Side-chain replacements in a minibinder against a GFA family protein

The target is a GFA family protein from Pseudomonadota.

Target sequence: MEGHCLCGAVRFSAPDAKDIGVCHCGFCRRWGGGPLLATHCGTSVSFTGAERITVYASSGWAERAFCNQCGTHLYYRLLATGEYFIPAGTSIRTTW

Starting binder sequence: QDRNLYVRVRRYPEDGFTVYHMIITDLDTGREWVAEERLPKSGGPPIFVPYSRNIPRYVEDIARDVYLLLRLNQ

Predicted structure:
């Protein structure tokens, strides 16, 4: 699957995900204004335009990233495993 | 009330239904529930099918909300 931020400066590519997740935790609600709807993309995610990516270490176990040009939320990443969770709305087409 | 739930969904066709298979986790306690929303291909509303015992109403409500969110974002 492929996707991009609102302004198009950041693009990503990943294997097609089988599962989608909806996280109702307080971190996700504060980050995006509601539950996080994200695809579990594993570790094999590549980005272009990475100079436009700002990463925030949101906890001891996770980081969250966004486009620093348009503000689009790009991923949640588990630090221990390197697994990516990508907001579903950034994907060009649904894969789940 | 704050409910720290994570819902993991796999969607697939089965026997005249589109199935939304859900594993719901309480992130504070680690408690899990398993359930499905089964959408008949013939039409009509989805059927909630619990696989765990004593699924609380708020968990069932969240499962339905997630189903609607996913269906509307197709």
């Amino acid at each position: 699957m492929e996707g991009h931020c609102l302004c198009g400066a950041v693009r990503f590519s990943a294997p097609d995900a089988k599962d989608i997740g909806v996280c109702h935790c307080g971190f996700c609600r504060r980050w995006g204004g509601g539950p996080l709807l994200a695809t579990h993309c594993g570790t094999s995610v590549s980005f272009t335009g990475a100079e436009r990516i700002t990463v925030y270490a949101s906890s001891g176990w996770a980081e969250r990233a966004f486009c620093n040009q348009c503000g689009t939320h790009l991923y949640y990443r588990l630090l221990a495993t390197g697994e990516y969770f990508i907001p579903a709305g950034t994907s060009i087409r649904t894969t789940w | 009330q704050d409910r720290n739930l994570y819902v993991r969904v796999r969607r697939y066709p089965e026997d005249g239904f589109t199935v939304y298979h859900m594993i719901i986790t309480d992130l504070d306690t680690g408690r899990e529930w398993v359930a499905e929303e089964r959408l008949p291909k013939s039409g009509g509303p989805p059927i909630f099918v619990p696989y765990s015992r004593n699924i609380p109403r708020y968990v069932e409500d969240i499962a339905r909300d997630v189903y609607l969110l996913l269906r509307l974002n197709q």

Nothing here rests on a binding measurement; every structure and outcome is a prediction.

1. Arg11→Leu, in the binder's first strand, comes out far behind the starting design, our initial reference. The arginine lies against target Trp96 and hydrogen-bonds to its backbone, a bond no leucine side chain can make. With leucine, the binder cannot be placed reliably on the target, so we can only suspect that the missing bond is responsible.

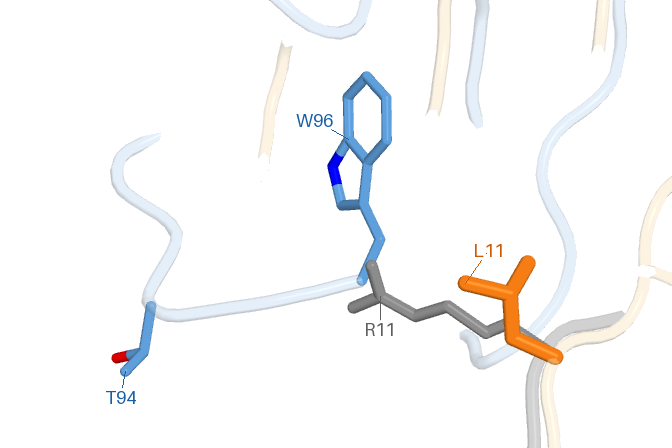
Arg11→Leu beside target Thr94 and Trp96, with the old side chain in gray, the new one in orange and target residues in blue. Throughout, dashed lines are the polar contacts of just the one model drawn; the description keeps to bonds found in a majority of the models.

2. Leu70→Val, in the binder's first helix, is predicted to be tolerated. The shorter side chain still reaches target Ile20 and Trp96, and binder Val9 gains contact with Ile20. Either aliphatic residue appears to serve this hydrophobic patch, and the reference keeps leucine.

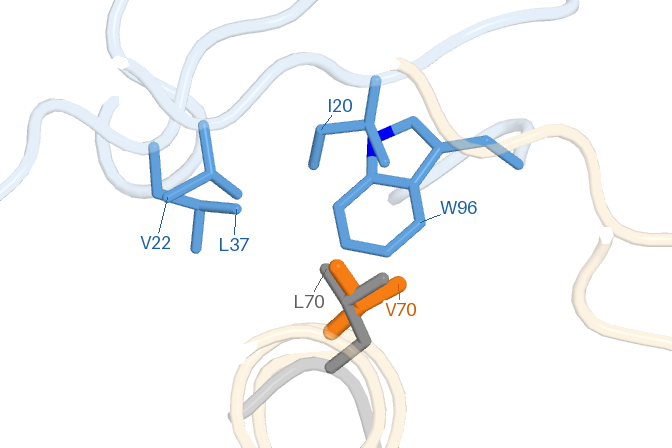
Leu70→Val with target Ile20, Val22, Leu37 and Trp96.

3. Val7→Thr, in the first strand, comes out ahead in the prediction and becomes the reference. Both residues pair with target Val22 through the main chain, and binder Leu5 gives up a hydrogen bond to target His24 while keeping its backbone pairing there. Threonine retains the β-branching that suits a strand and adds a hydroxyl, but the contacts do not explain the gain.

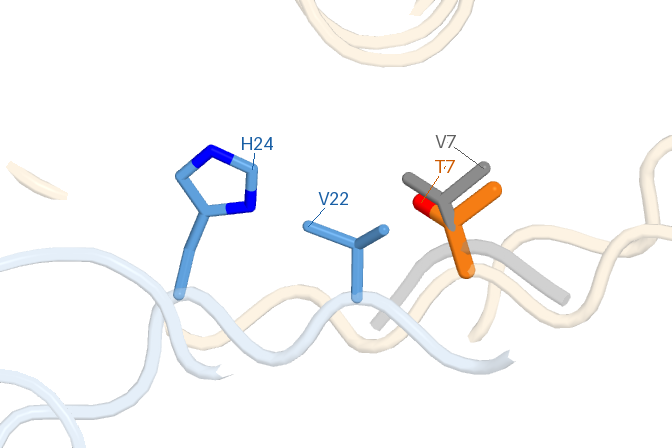
Val7→Thr with target Val22 and His24.

4. Arg3→Phe, in the binder's N-terminal loop, leaves the prediction about level and is not kept. Arginine only grazes target His24, and phenylalanine merely brushes His24 and Cys25. Binder Gln1 gains a backbone hydrogen bond to target Arg29, while binder Asn4 and Arg8 lose contact with target Cys25 and His40, respectively. Position 3 seems too peripheral to matter much.

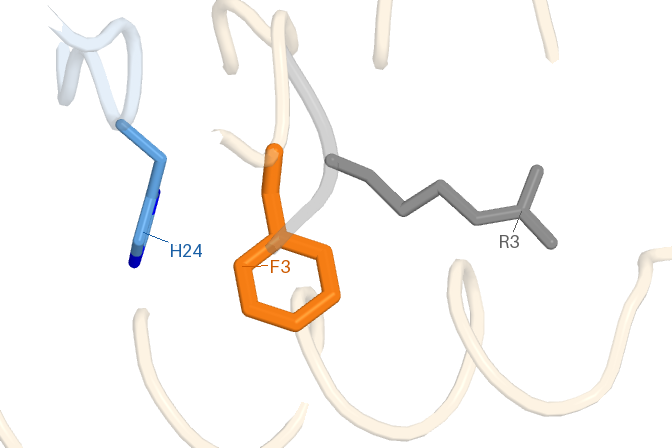
Arg3→Phe with target His24.

5. Leu5→Lys, in the first strand, is predicted to be neutral, so leucine stays. The backbone pairing with target His24 survives the added charge. Binder Leu69 picks up target Pro35, while the binder loses the Asp2 salt bridge to target Arg29 and the same Asn4 and Arg8 contacts as in the previous round. Those interactions look dispensable here.

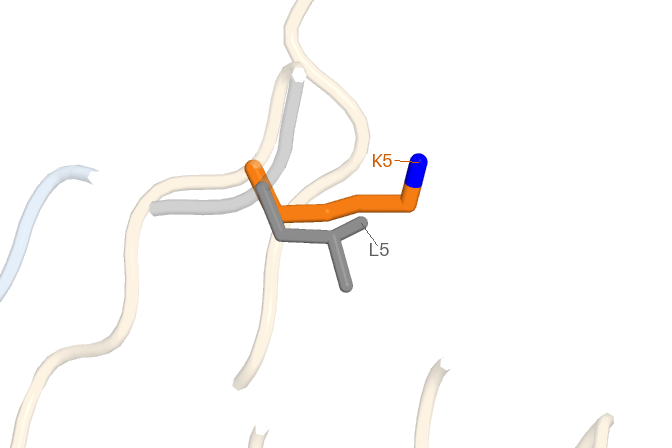
Lys replacing binder Leu5, with no target residue near enough to draw.

6. Leu5→Phe also finishes level with the reference and is set aside. The main chain again pairs with target His24, although binder Ile62 no longer rests against that histidine. With aliphatic, charged and aromatic residues faring alike, position 5 probably contributes mainly through its backbone.

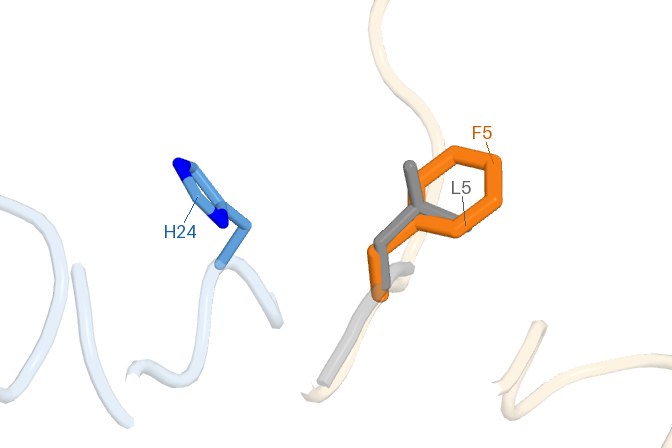
Leu5→Phe with target His24.

7. Arg8→Asn, in the first strand, is predicted to be tolerated, without displacing the reference. The arginine lies against target Asp19 and His40 and forms a salt bridge with the aspartate. Asparagine keeps only the packing against Asp19, which suggests that a small neutral polar residue is enough and the charge is optional.

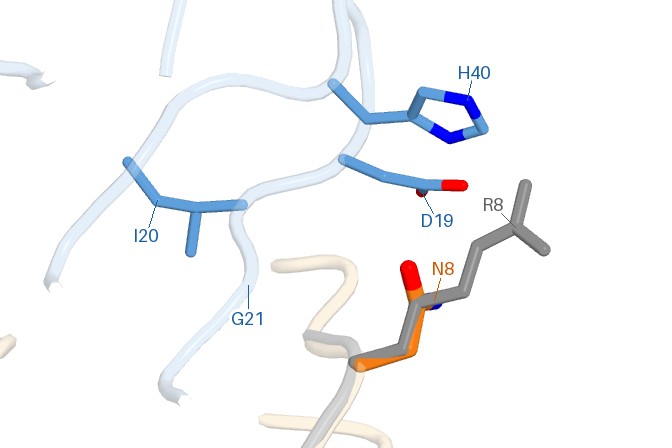
Arg8→Asn with target Asp19, Ile20, Gly21 and His40.

8. With Arg8→Leu, the design comes out behind. Like asparagine, leucine touches target Asp19 but lacks the salt bridge and the His40 contact, so those losses alone cannot account for the result. It does put a nonpolar group beside a carboxylate, and binder Leu69 comes away from target Val22 and Leu37. Either difference could be the cost.

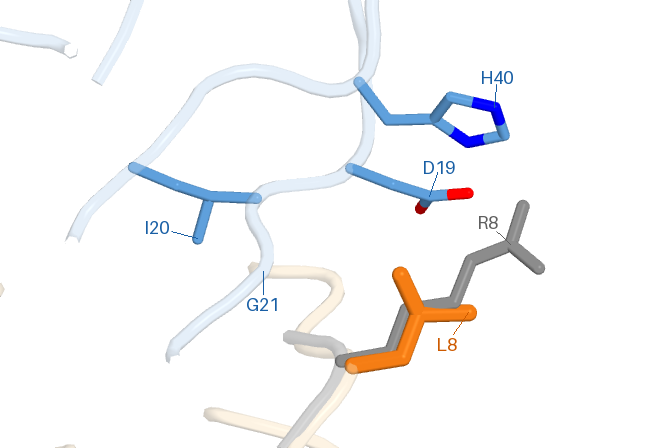
Arg8→Leu with target Asp19, Ile20, Gly21 and His40.

9. Leu27→Tyr, in a binder loop, is predicted to be damaging. Leucine skims target Cys23 and Cys25, whereas tyrosine finds no lasting contact. Binder Asn4 and Arg8 lose target Cys25 and His40, and binder Arg11 loses its hydrogen bond to the backbone of target Trp96. Such scattered losses suggest that the larger ring alters how the binder sits.

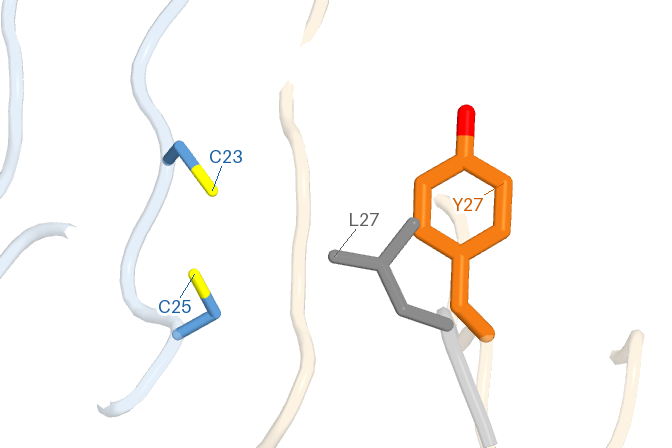
Leu27→Tyr with target Cys23 and Cys25.

10. Asp2→Asn, in the N-terminal loop, makes no appreciable difference to the prediction, and aspartate is retained. The salt bridge to target Arg29 gives way to simple packing by the neutral amide. As in round 5, this charge pair appears to add little, perhaps because water competes well for charges in a loop.

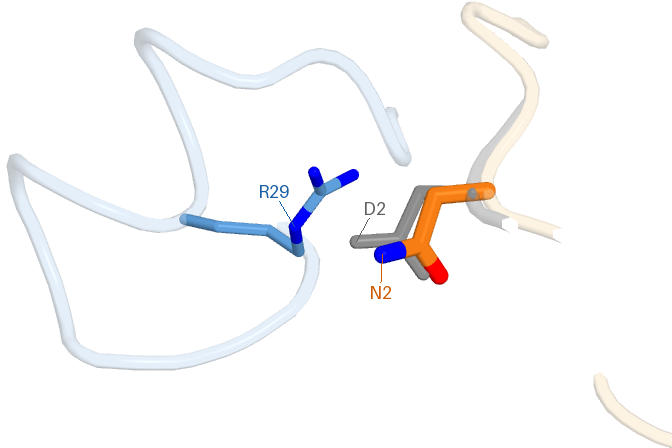
Asp2→Asn with target Arg29.

11. Thr25→Ile, in the binder's second strand, falls behind the reference. Neither residue makes sustained contact with the target, and the only interface loss is binder Arg8 against target His40, which other rounds shed harmlessly. The contacts leave this result unexplained, though an effect on the binder's own fold is possible.

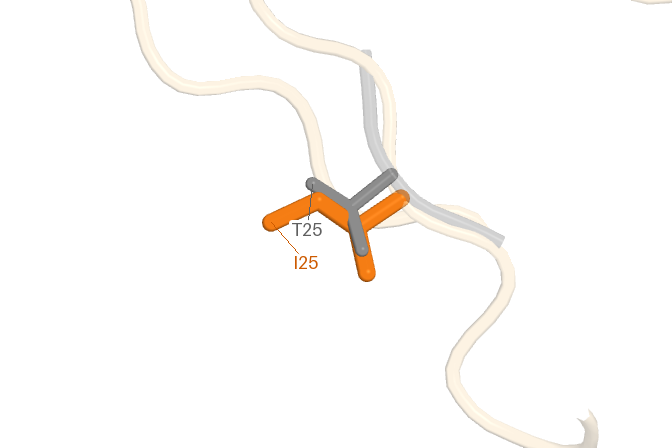
Thr25→Ile, with no target residue within drawing range.

12. Arg8→Pro is predicted to be severely damaging. The salt bridge to target Asp19 and the packing against Asp19 and His40 give way to glancing contact with target Asp19, Ile20 and Gly21. Binder Leu69 trades target Val22 and Leu37 for Pro35. Proline lacks an amide hydrogen and restricts the backbone, so it probably distorts the strand between binder Thr7 and Val9, both of which pair with the target. That would explain why it fares so much worse than asparagine.

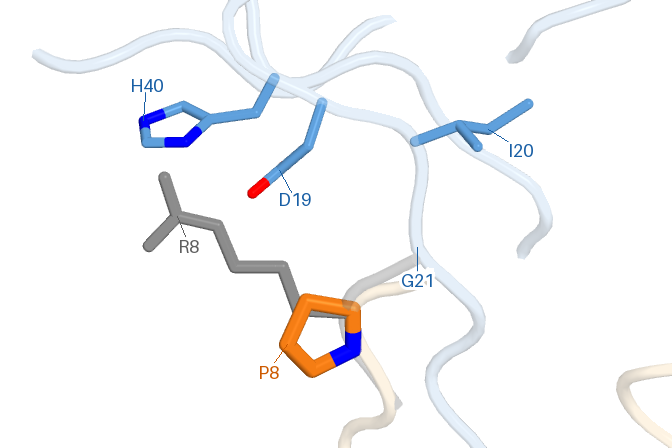
Arg8→Pro with target Asp19, Ile20, Gly21 and His40.

13. Ile62→Tyr, in the first helix, comes out behind in the prediction. Tyrosine keeps the packing against target His24 and adds a hydrogen bond to it, and binder Asn73 gains contact with target Leu37. Against that, binder Leu69 leaves target Val22, and binder Asp2 loses its salt bridge to target Arg29. The bulky ring may shift the helix enough to outweigh the new bond.

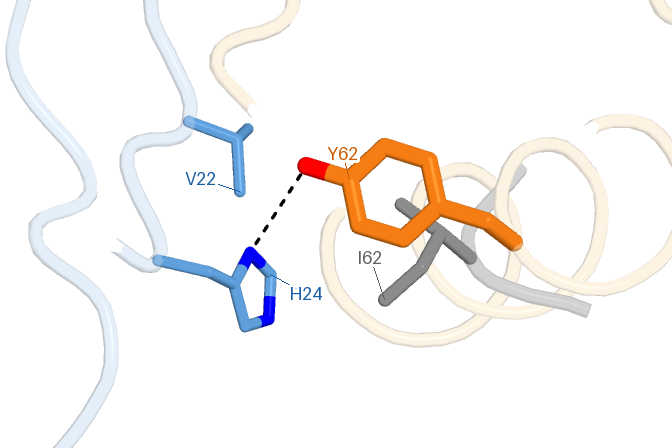
Ile62→Tyr with target Val22 and His24.

14. The first-strand replacement Arg10→Phe is predicted to be damaging. Arginine runs along target Lys18 and Asp19 and forms a salt bridge with the latter, whereas phenylalanine only rests against Asp19. Binder Arg8 also loses its packing with target Asp19 and His40, and binder Leu69 with target Leu37. The charge seems more valuable here than at position 8, although the ring's shape could also be at fault.

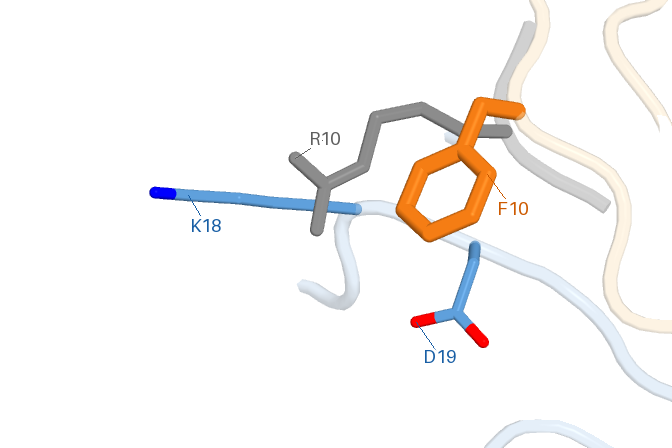
Arg10→Phe with target Lys18 and Asp19.

15. Tyr6→Thr, also in the first strand, trails the reference. The tyrosine spreads across target Gly21, Val22 and Cys23, while threonine reaches only Cys23. Glycine leaves an open stretch of surface that a broad ring can cover, and losing that cover is the likely cost.

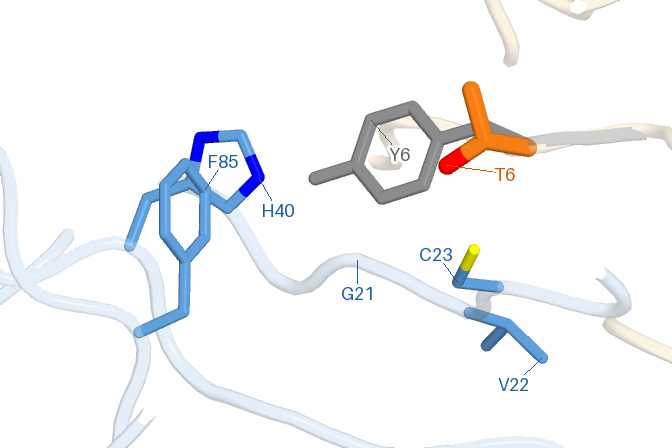
Tyr6→Thr with target Gly21, Val22, Cys23, His40 and Phe85.

16. Arg11→Leu, now made on the reference carrying Thr7, is predicted to be advantageous and is kept. Leucine still lies against target Trp96. The arginine's hydrogen bond to that residue is gone, but binder Leu70 gains a backbone hydrogen bond to it, while binder Arg8 lets go of target His40. A nonpolar side chain plausibly suits the indole once the binder is well seated. This design differs from that of round 1 only at position 7, so the reversal depends on Thr7, though the contacts do not show how.

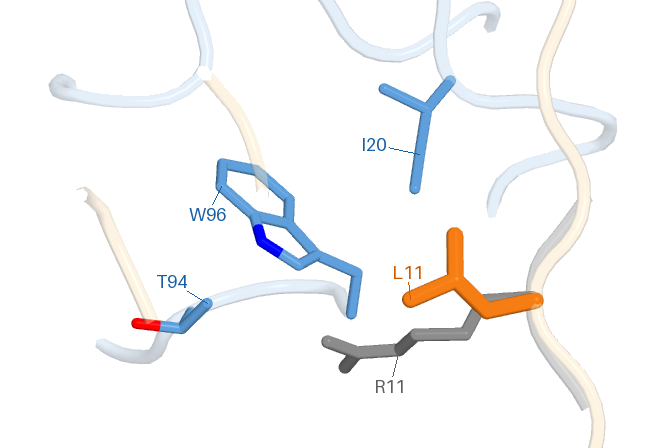
Arg11→Leu with target Ile20, Thr94 and Trp96.

The best design carries Val7→Thr and Arg11→Leu. It comes out far ahead of the start in the prediction, and its interface is modelled with confidence.

Final binder sequence: QDRNLYTRVRLYPEDGFTVYHMIITDLDTGREWVAEERLPKSGGPPIFVPYSRNIPRYVEDIARDVYLLLRLNQ

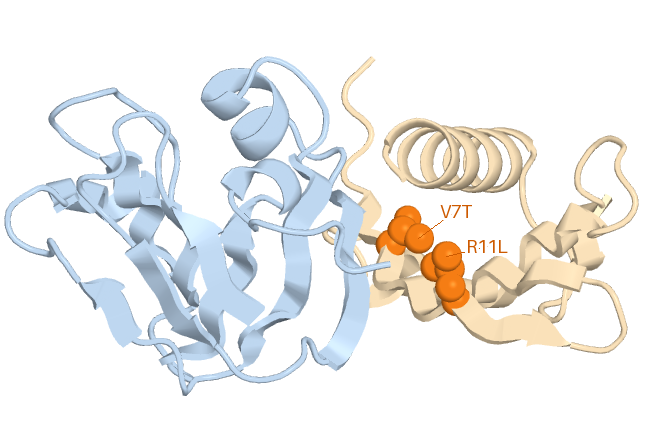
The whole final complex, with the target in pale blue, the binder in pale orange and the replaced side chains, Thr7 and Leu11, as orange spheres.

The predictions favor a binder that lays a strand alongside the target's own, with binder residues 5, 7 and 9 pairing through the backbone with target His24, Val22 and Ile20. Position 5 accepts varied side chains, while position 7 does better with threonine than valine. Along this strand, the preferred choices are a broad aromatic ring at position 6 over target Gly21 to Cys23, a polar residue at 8 and arginine at 10 beside target Asp19, and leucine at 11 against target Trp96, provided Thr7 is present.

The helix supplies aliphatic packing: binder Ile62 meets target His24, binder Val66 meets target Val22, and leucine or valine at binder position 70 covers target Ile20 and Trp96. Loop positions 2 and 3 tolerate the replacements tried. The predictions argue most strongly against proline in the pairing strand and Leu11 combined with Val7. They also disfavor threonine at 6, leucine at 8, phenylalanine at 10, isoleucine at 25, and tyrosine at 27 or 62.